# Shaping a minibinder against a Paraburkholderia Hpt domain

Our target is an Hpt domain-containing protein from Paraburkholderia, possibly just one domain of the full protein. The site is a mostly helical surface, where a hydrophobic patch lies beside a short polar loop.

Here is the target: MLESICNPDCTPLFETALELANDDEALARRLLHMIVETNRSTLDSLRACVAADDWAGVGSAAHHIAGSARMLGRYGLLAALIHLEGTARQRDIPLLTIVLPRVVDAIEHLDRSIEETLGFDGGL

And here is our starting binder, 66 residues long: SFEEKVAAVQNVIDFKILVIAKHKGNPEKVKESLIKLFNFLVKKEGFTKDEAKEVVKDAYEKGMAQ

Predicted starting complex, target first:
Amino acid sequence: MLESICNPDCTPLFETALELANDDEALARRLLHMIVETNRSTLDSLRACVAADDWAGVGSAAHHIAGSARMLGRYGLLAALIHLEGTARQRDIPLLTIVLPRVVDAIEHLDRSIEETLGFDGGL
Amino acid sequence: SFEEKVAAVQNVIDFKILVIAKHKGNPEKVKESLIKLFNFLVKKEGFTKDEAKEVVKDAYEKGMAQ
Repeated sequence: MLESICNPDCTPLFETALELANDDEALARRLLHMIVETNRSTLDSLRACVAADDWAGVGSAAHHIAGSARMLGRYGLLAALIHLEGTARQRDIPLLTIVLPRVVDAIEHLDRSIEETLGFDGGL
Repeated sequence: SFEEKVAAVQNVIDFKILVIAKHKGNPEKVKESLIKLFNFLVKKEGFTKDEAKEVVKDAYEKGMAQ
């Protein structure tokens, strides 16, 4: 039962947040809330930048989310965000059309995992 | 550079300042948070010990001032 409710991704996220929060559960939850809110706001900005052909803005948004990925120890996502930032700043549009959707999907997956971690309630 | 390294982990530093501020009445928890921050900077982020001490000192001062 516990294993099927709390998948491995959920467990590492909350444990990571607890470690950063020095075992303060309320601060760990506050951190995860702040990251999800920041990622959503930054993704909205990123999409607006893509629509406006503002590739420096795409790079800045990727840089901003990279901080969240580093904080949560998501080093695969961090590497992808660094790659996206560089691709956008170089204006390599063909590569951007490949890289950008994959990075957006990964960020949305991370945000869903965080929300599941925050919304898990033993009474469900 | 030092400045670039600090910028890359500023989110961690800022959160540690909040942790210190919340626990400033508990010297042991503050000390644990400072040690964890120091070890993270040196072991995970490539700071020299002197660089990490400077960052940790600044985080301590900011957290205690809140």

On the target, L20, A21, L27, L31 and M71 form the patch, and N22, D23 and D24 form the loop, with E19, H63 and R70 nearby. All the structures and binding effects here are computed predictions, not measurements.

Each candidate is a single mutation in the binder, made on the best design so far, which we call the incumbent.

## 1. V19Y

We begin in helix 1 with V19Y, and the modelled interface deteriorates sharply. The valine rests against the target's A21 and L27; with tyrosine, the binder cannot be placed reliably. The ring may be too large for that space. We keep the starting design.

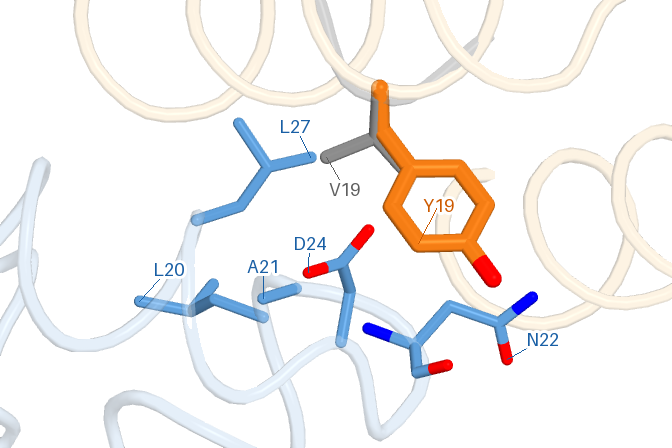
V19Y laid onto the earlier design's pose, with the old side chain gray, the new one orange, and target residues including A21 and L27 blue. These views use one predicted model apiece and draw its polar contacts as dashes; the text goes by what most predictions agree on, which may be fewer bonds.

## 2. N11D

N11D, also in helix 1, comes out ahead in the prediction. Asparagine and aspartate have nearly the same shape, and both lie against the target's M71, so the contacts don't explain the gain. This candidate becomes our incumbent.

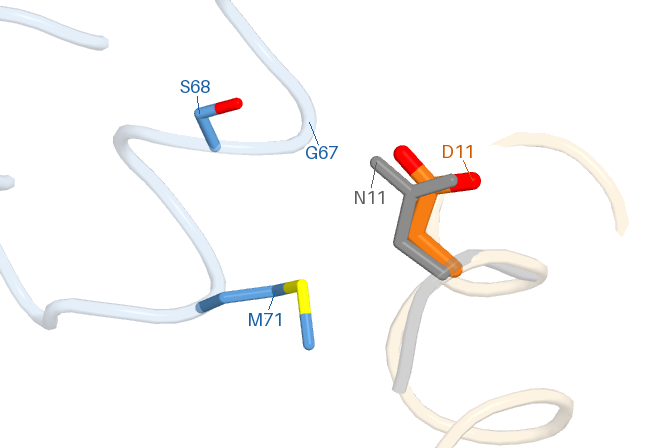
N11D beside target G67, S68 and M71.

## 3. K36N

Over in helix 2, K36N is inferior by the score. The lysine forms a salt bridge with the target's E19 and a hydrogen bond with its N22, whereas asparagine only grazes E19. A shorter, neutral side chain probably lacks both the reach and the charge, so lysine stays.

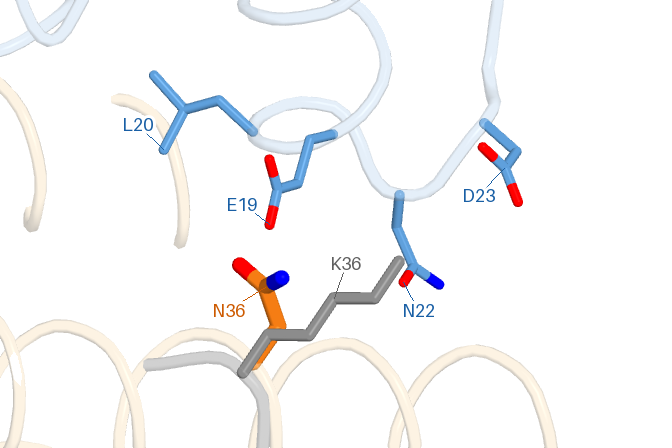
K36N with target E19, N22 and D23.

## 4. V19Y with D11 in place

V19Y returns, now on the N11D incumbent, and comes out far behind in the prediction. The tyrosine keeps valine's target partners, A21 and L27, and adds N22. But look at its neighbours: binder H23 no longer rests on target D24, and binder K29 loses its hydrogen bonds to target N22. The extra bulk seems to disturb the fit along the loop, and we keep valine.

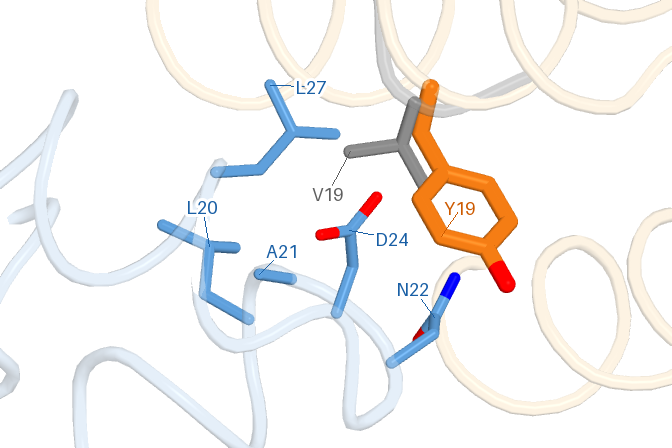
V19Y among target A21, N22, D24 and L27.

## 5. E32V

With E32V in helix 2, the modelled interface deteriorates. Either side chain only brushes the target's N22, but binder K29 loses its hydrogen bond to that residue's backbone. The cost may be indirect, perhaps because valine suits a helix less well. Glutamate remains.

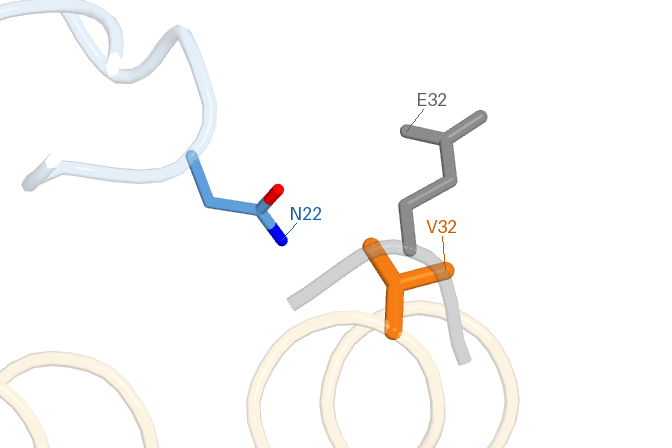
E32V next to target N22.

## 6. K44L

Further along helix 2, K44L is far inferior by the score. The lysine makes only glancing contact with the target's Y75, yet the leucine candidate has no dependable modelled placement. So faint a contact can't explain so large a loss. The incumbent stands.

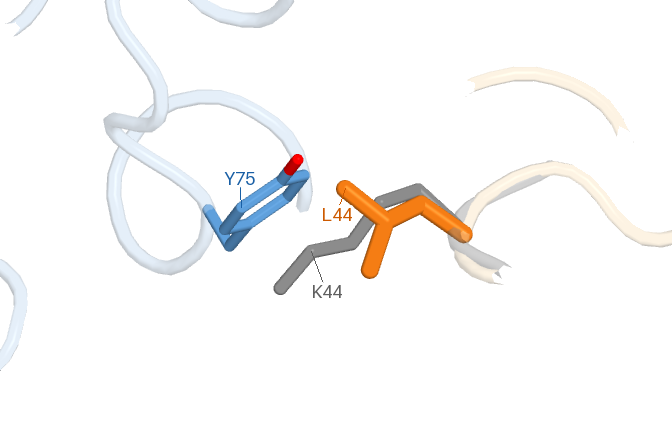
K44L laid onto the earlier design's pose, near target Y75.

## 7. K44M

At the same position, K44M finishes far behind in the prediction and is dropped. Methionine skims the target's Y75 just as lysine does. Since it is similarly long and flexible, we might suspect that lysine's charge or polarity matters, though no contact shows how.

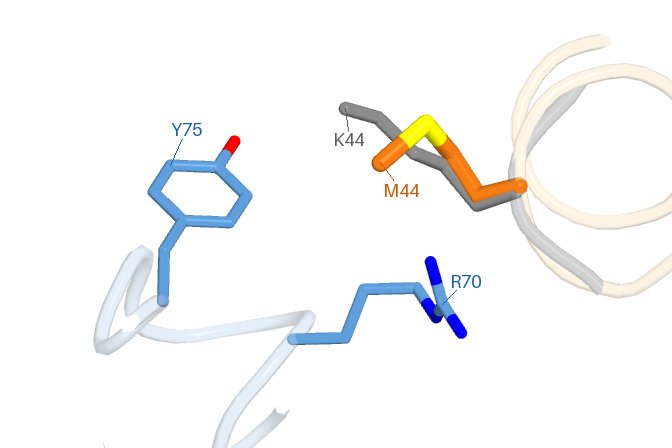
K44M with target R70 and Y75, the old binder laid onto the new pose.

## 8. S33Q

Next is S33Q in helix 2, where the modelled interface deteriorates severely. Serine hydrogen-bonds to the target's N22, while glutamine leaves the binding arrangement uncertain. Glutamine can make hydrogen bonds too, so its greater length is a plausible culprit. We keep serine.

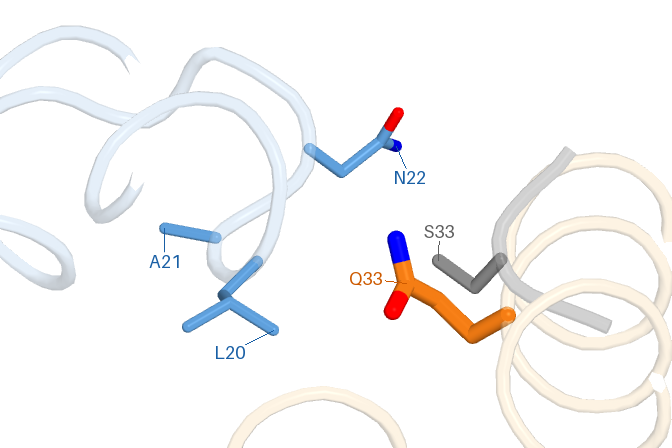
S33Q alongside target L20, A21 and N22.

## 9. F15V

Back in helix 1, F15V is greatly inferior by the score. Phenylalanine spans the target's L20, A21, L27, L31 and M71; valine reaches only L20 and L31, probably leaving the patch poorly covered.

The surroundings change as well. Binder K16 gains a hydrogen bond to the backbone of target E19, but binder K22 loses target L27, and binder E32 comes close to the like-charged target D23. Phenylalanine stays.

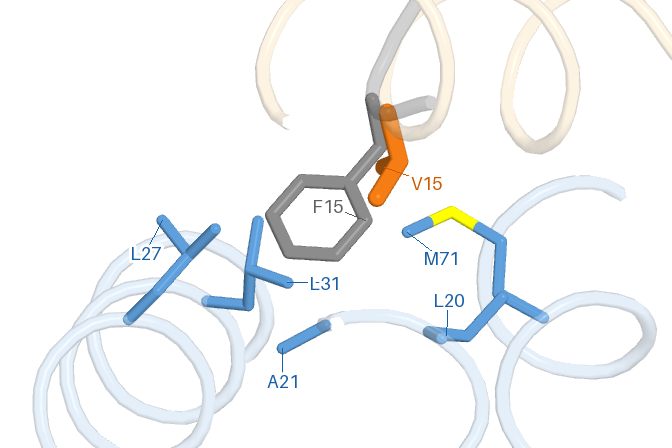
F15V with target L20, A21, L27, L31 and M71.

## 10. F15I

What about F15I? It comes out far behind in the prediction. Isoleucine holds the target's L20, L31 and M71 but misses A21 and L27, and binder K16 and E32 change as they do with valine. Binder V19 and K22 also lose target L27, and binder H23 loses its hydrogen bond to target D24. Hydrophobicity alone apparently can't replace the broad ring, which we keep.

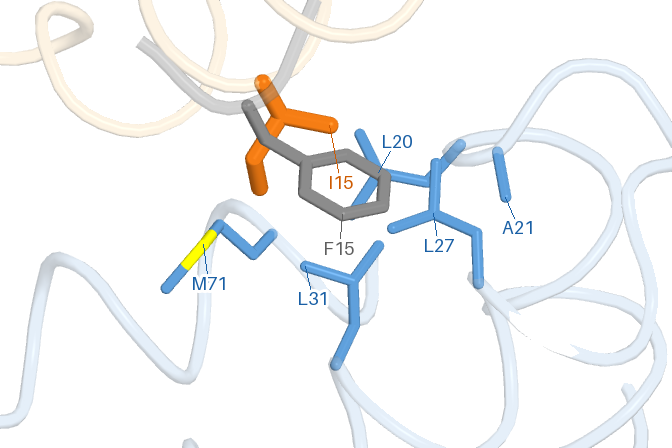
F15I with target L20, A21, L27, L31 and M71.

## 11. D11K

D11K reverses a charge in helix 1 and is about level by the score. Like aspartate, lysine lies against the target's M71. It also meets target G67 and hydrogen-bonds to target S68 and the H64 backbone. Notice that these additions bring no clear predicted benefit, and that the sign of the charge seems unimportant here. We carry D11 forward.

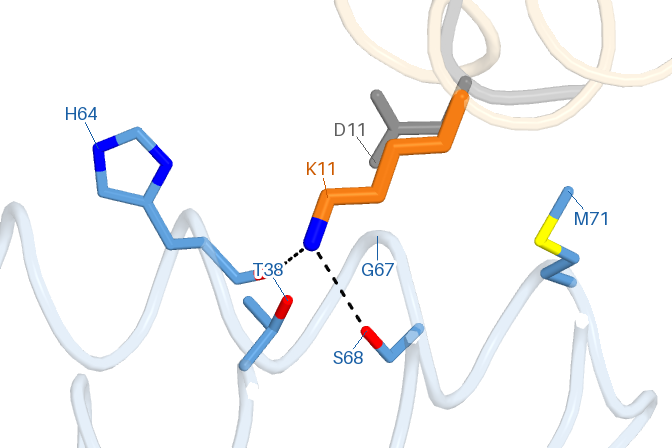
D11K near target H64, G67, S68 and M71.

## 12. A7E

With A7E, early in helix 1, the modelled interface improves. Alanine has no consistent contact with the target, whereas glutamate reaches its H63 and forms a hydrogen bond. That new polar link is the likely source of the gain. Our incumbent now carries A7E and N11D.

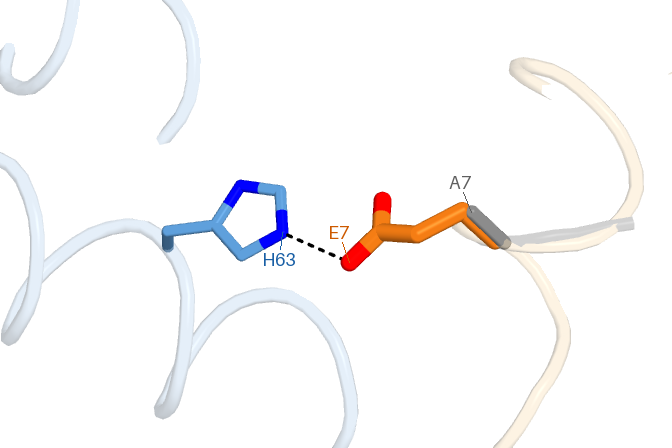
A7E beside target H63.

## 13. K44F

In helix 2, K44F is inferior by the score. We might picture the ring stacking on the target's Y75, but like lysine it hardly makes contact. Leucine, methionine and phenylalanine all lose here, which suggests a preference for a charged or polar residue. We retain lysine.

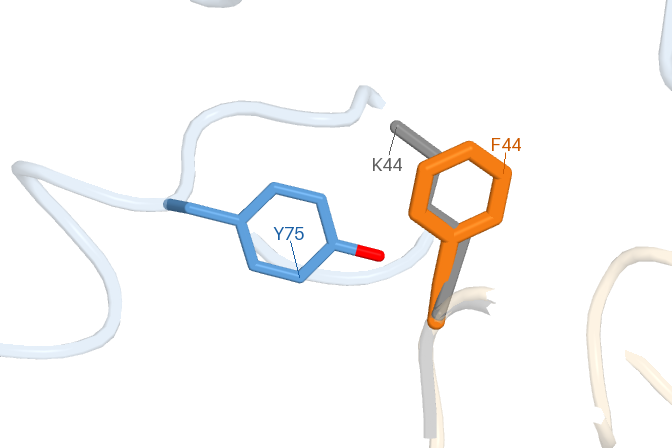
K44F beside target Y75.

## 14. V12L

V12L in helix 1 leaves us roughly even in the prediction. Valine sits against the target's M71, while leucine only brushes M71 and L20, and binder F15 loses its own contact with M71. The modest increase in size seems tolerated despite that looser packing, but the incumbent keeps valine.

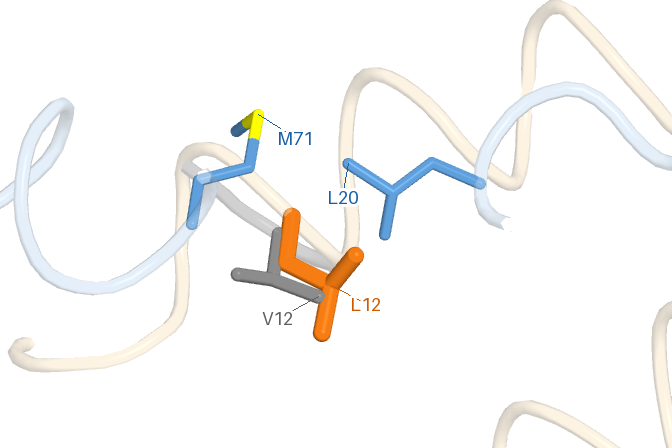
V12L with target L20 and M71.

## 15. K29Y

By the score, K29Y in helix 2 is about equal to the incumbent. Tyrosine preserves the backbone-mediated hydrogen bonds with target N22, leans against that residue, and adds a bond to the backbone of target A21. Binder K36 also settles against N22, while binder H23 stops resting on target D24. Gains and losses may cancel, and the mutation is not adopted.

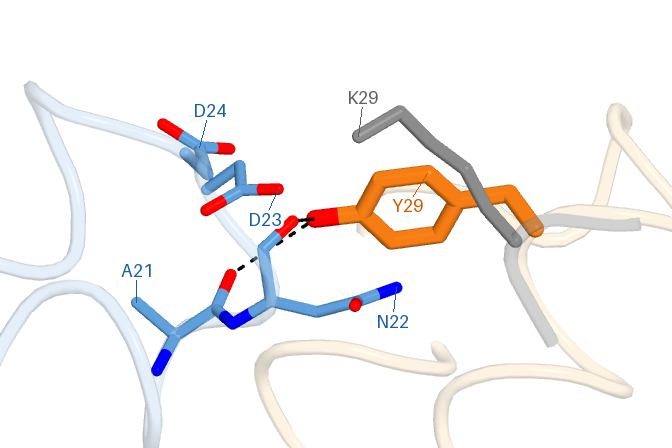
K29Y with target A21, N22, D23 and D24.

## 16. K36R

K36R in helix 2 is superior by the score. Arginine keeps lysine's salt bridge to target E19 and hydrogen bond to target N22. It adds a salt bridge to target D23, a hydrogen bond to the E19 backbone, and packing against N22.

Its broad guanidinium group can engage several partners at once, which probably outweighs binder K29 losing its bond to the N22 backbone. K36R joins A7E and N11D in the incumbent.

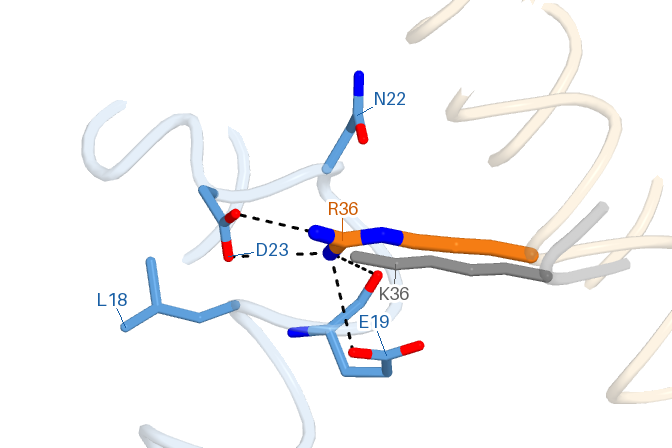
K36R with target L18, E19, N22 and D23.

## 17. A8E

A8E in helix 1 comes out about even in the prediction. The binder's backbone hydrogen-bonds to target R70 either way, and glutamate adds a salt bridge to it. Perhaps the cost of taking those charges out of water offsets their attraction. Alanine stays.

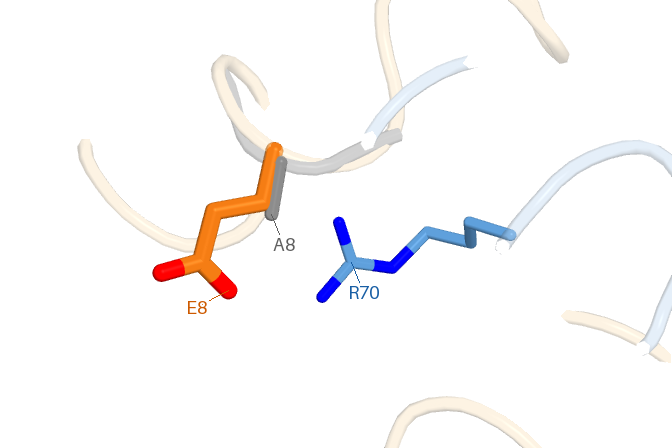
A8E next to target R70.

## 18. E45F

With E45F in helix 2, the modelled interface deteriorates greatly. Glutamate lies along the target's R70 and forms a salt bridge with it; the phenylalanine candidate yields no trustworthy pose. Losing the charge pair is a reasonable explanation, and we keep glutamate.

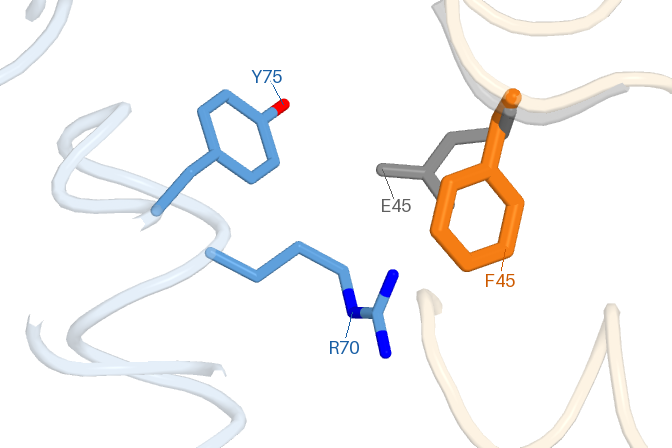
E45F laid onto the earlier design's pose, with target R70 and Y75.

## What this target wants

Our best design combines A7E, N11D and K36R. It comes out far ahead of the start in the prediction, and its interface is confidently modelled.

Here is its sequence: SFEEKVEAVQDVIDFKILVIAKHKGNPEKVKESLIRLFNFLVKKEGFTKDEAKEVVKDAYEKGMAQ

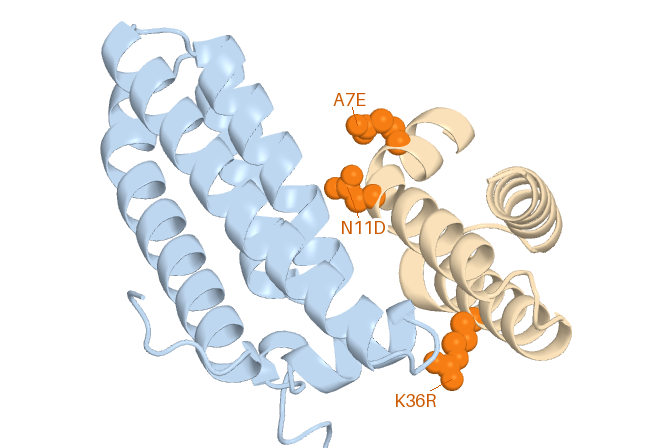
The whole final complex, with the target pale blue, the binder pale orange, and the side chains changed by A7E, N11D and K36R as orange spheres.

So what do the predictions favor? At the centre, they favor a broad aromatic side chain at binder position 15, covering the target's hydrophobic patch. Beside it belong a compact valine at 19 and either valine or leucine at 12.

Around that core, they favor polar groups with suitable reach: binder E7 for target H63, binder R36 for target E19, N22 and D23, the small binder S33 for target N22, and binder E45 for target R70. The binder's K16, K22, H23 and K29 add polar contacts in and near the loop. At binder position 11, aspartate and lysine do about equally well, and positions 8 and 29 accept the substitutions tried without clear gain.

The predictions argue against shrinking the binder's F15, enlarging its V19 or S33, or putting a short neutral residue at 36. They also disfavor hydrophobic replacements at binder positions 32, 44 and 45, even where the original residue makes little contact with the target.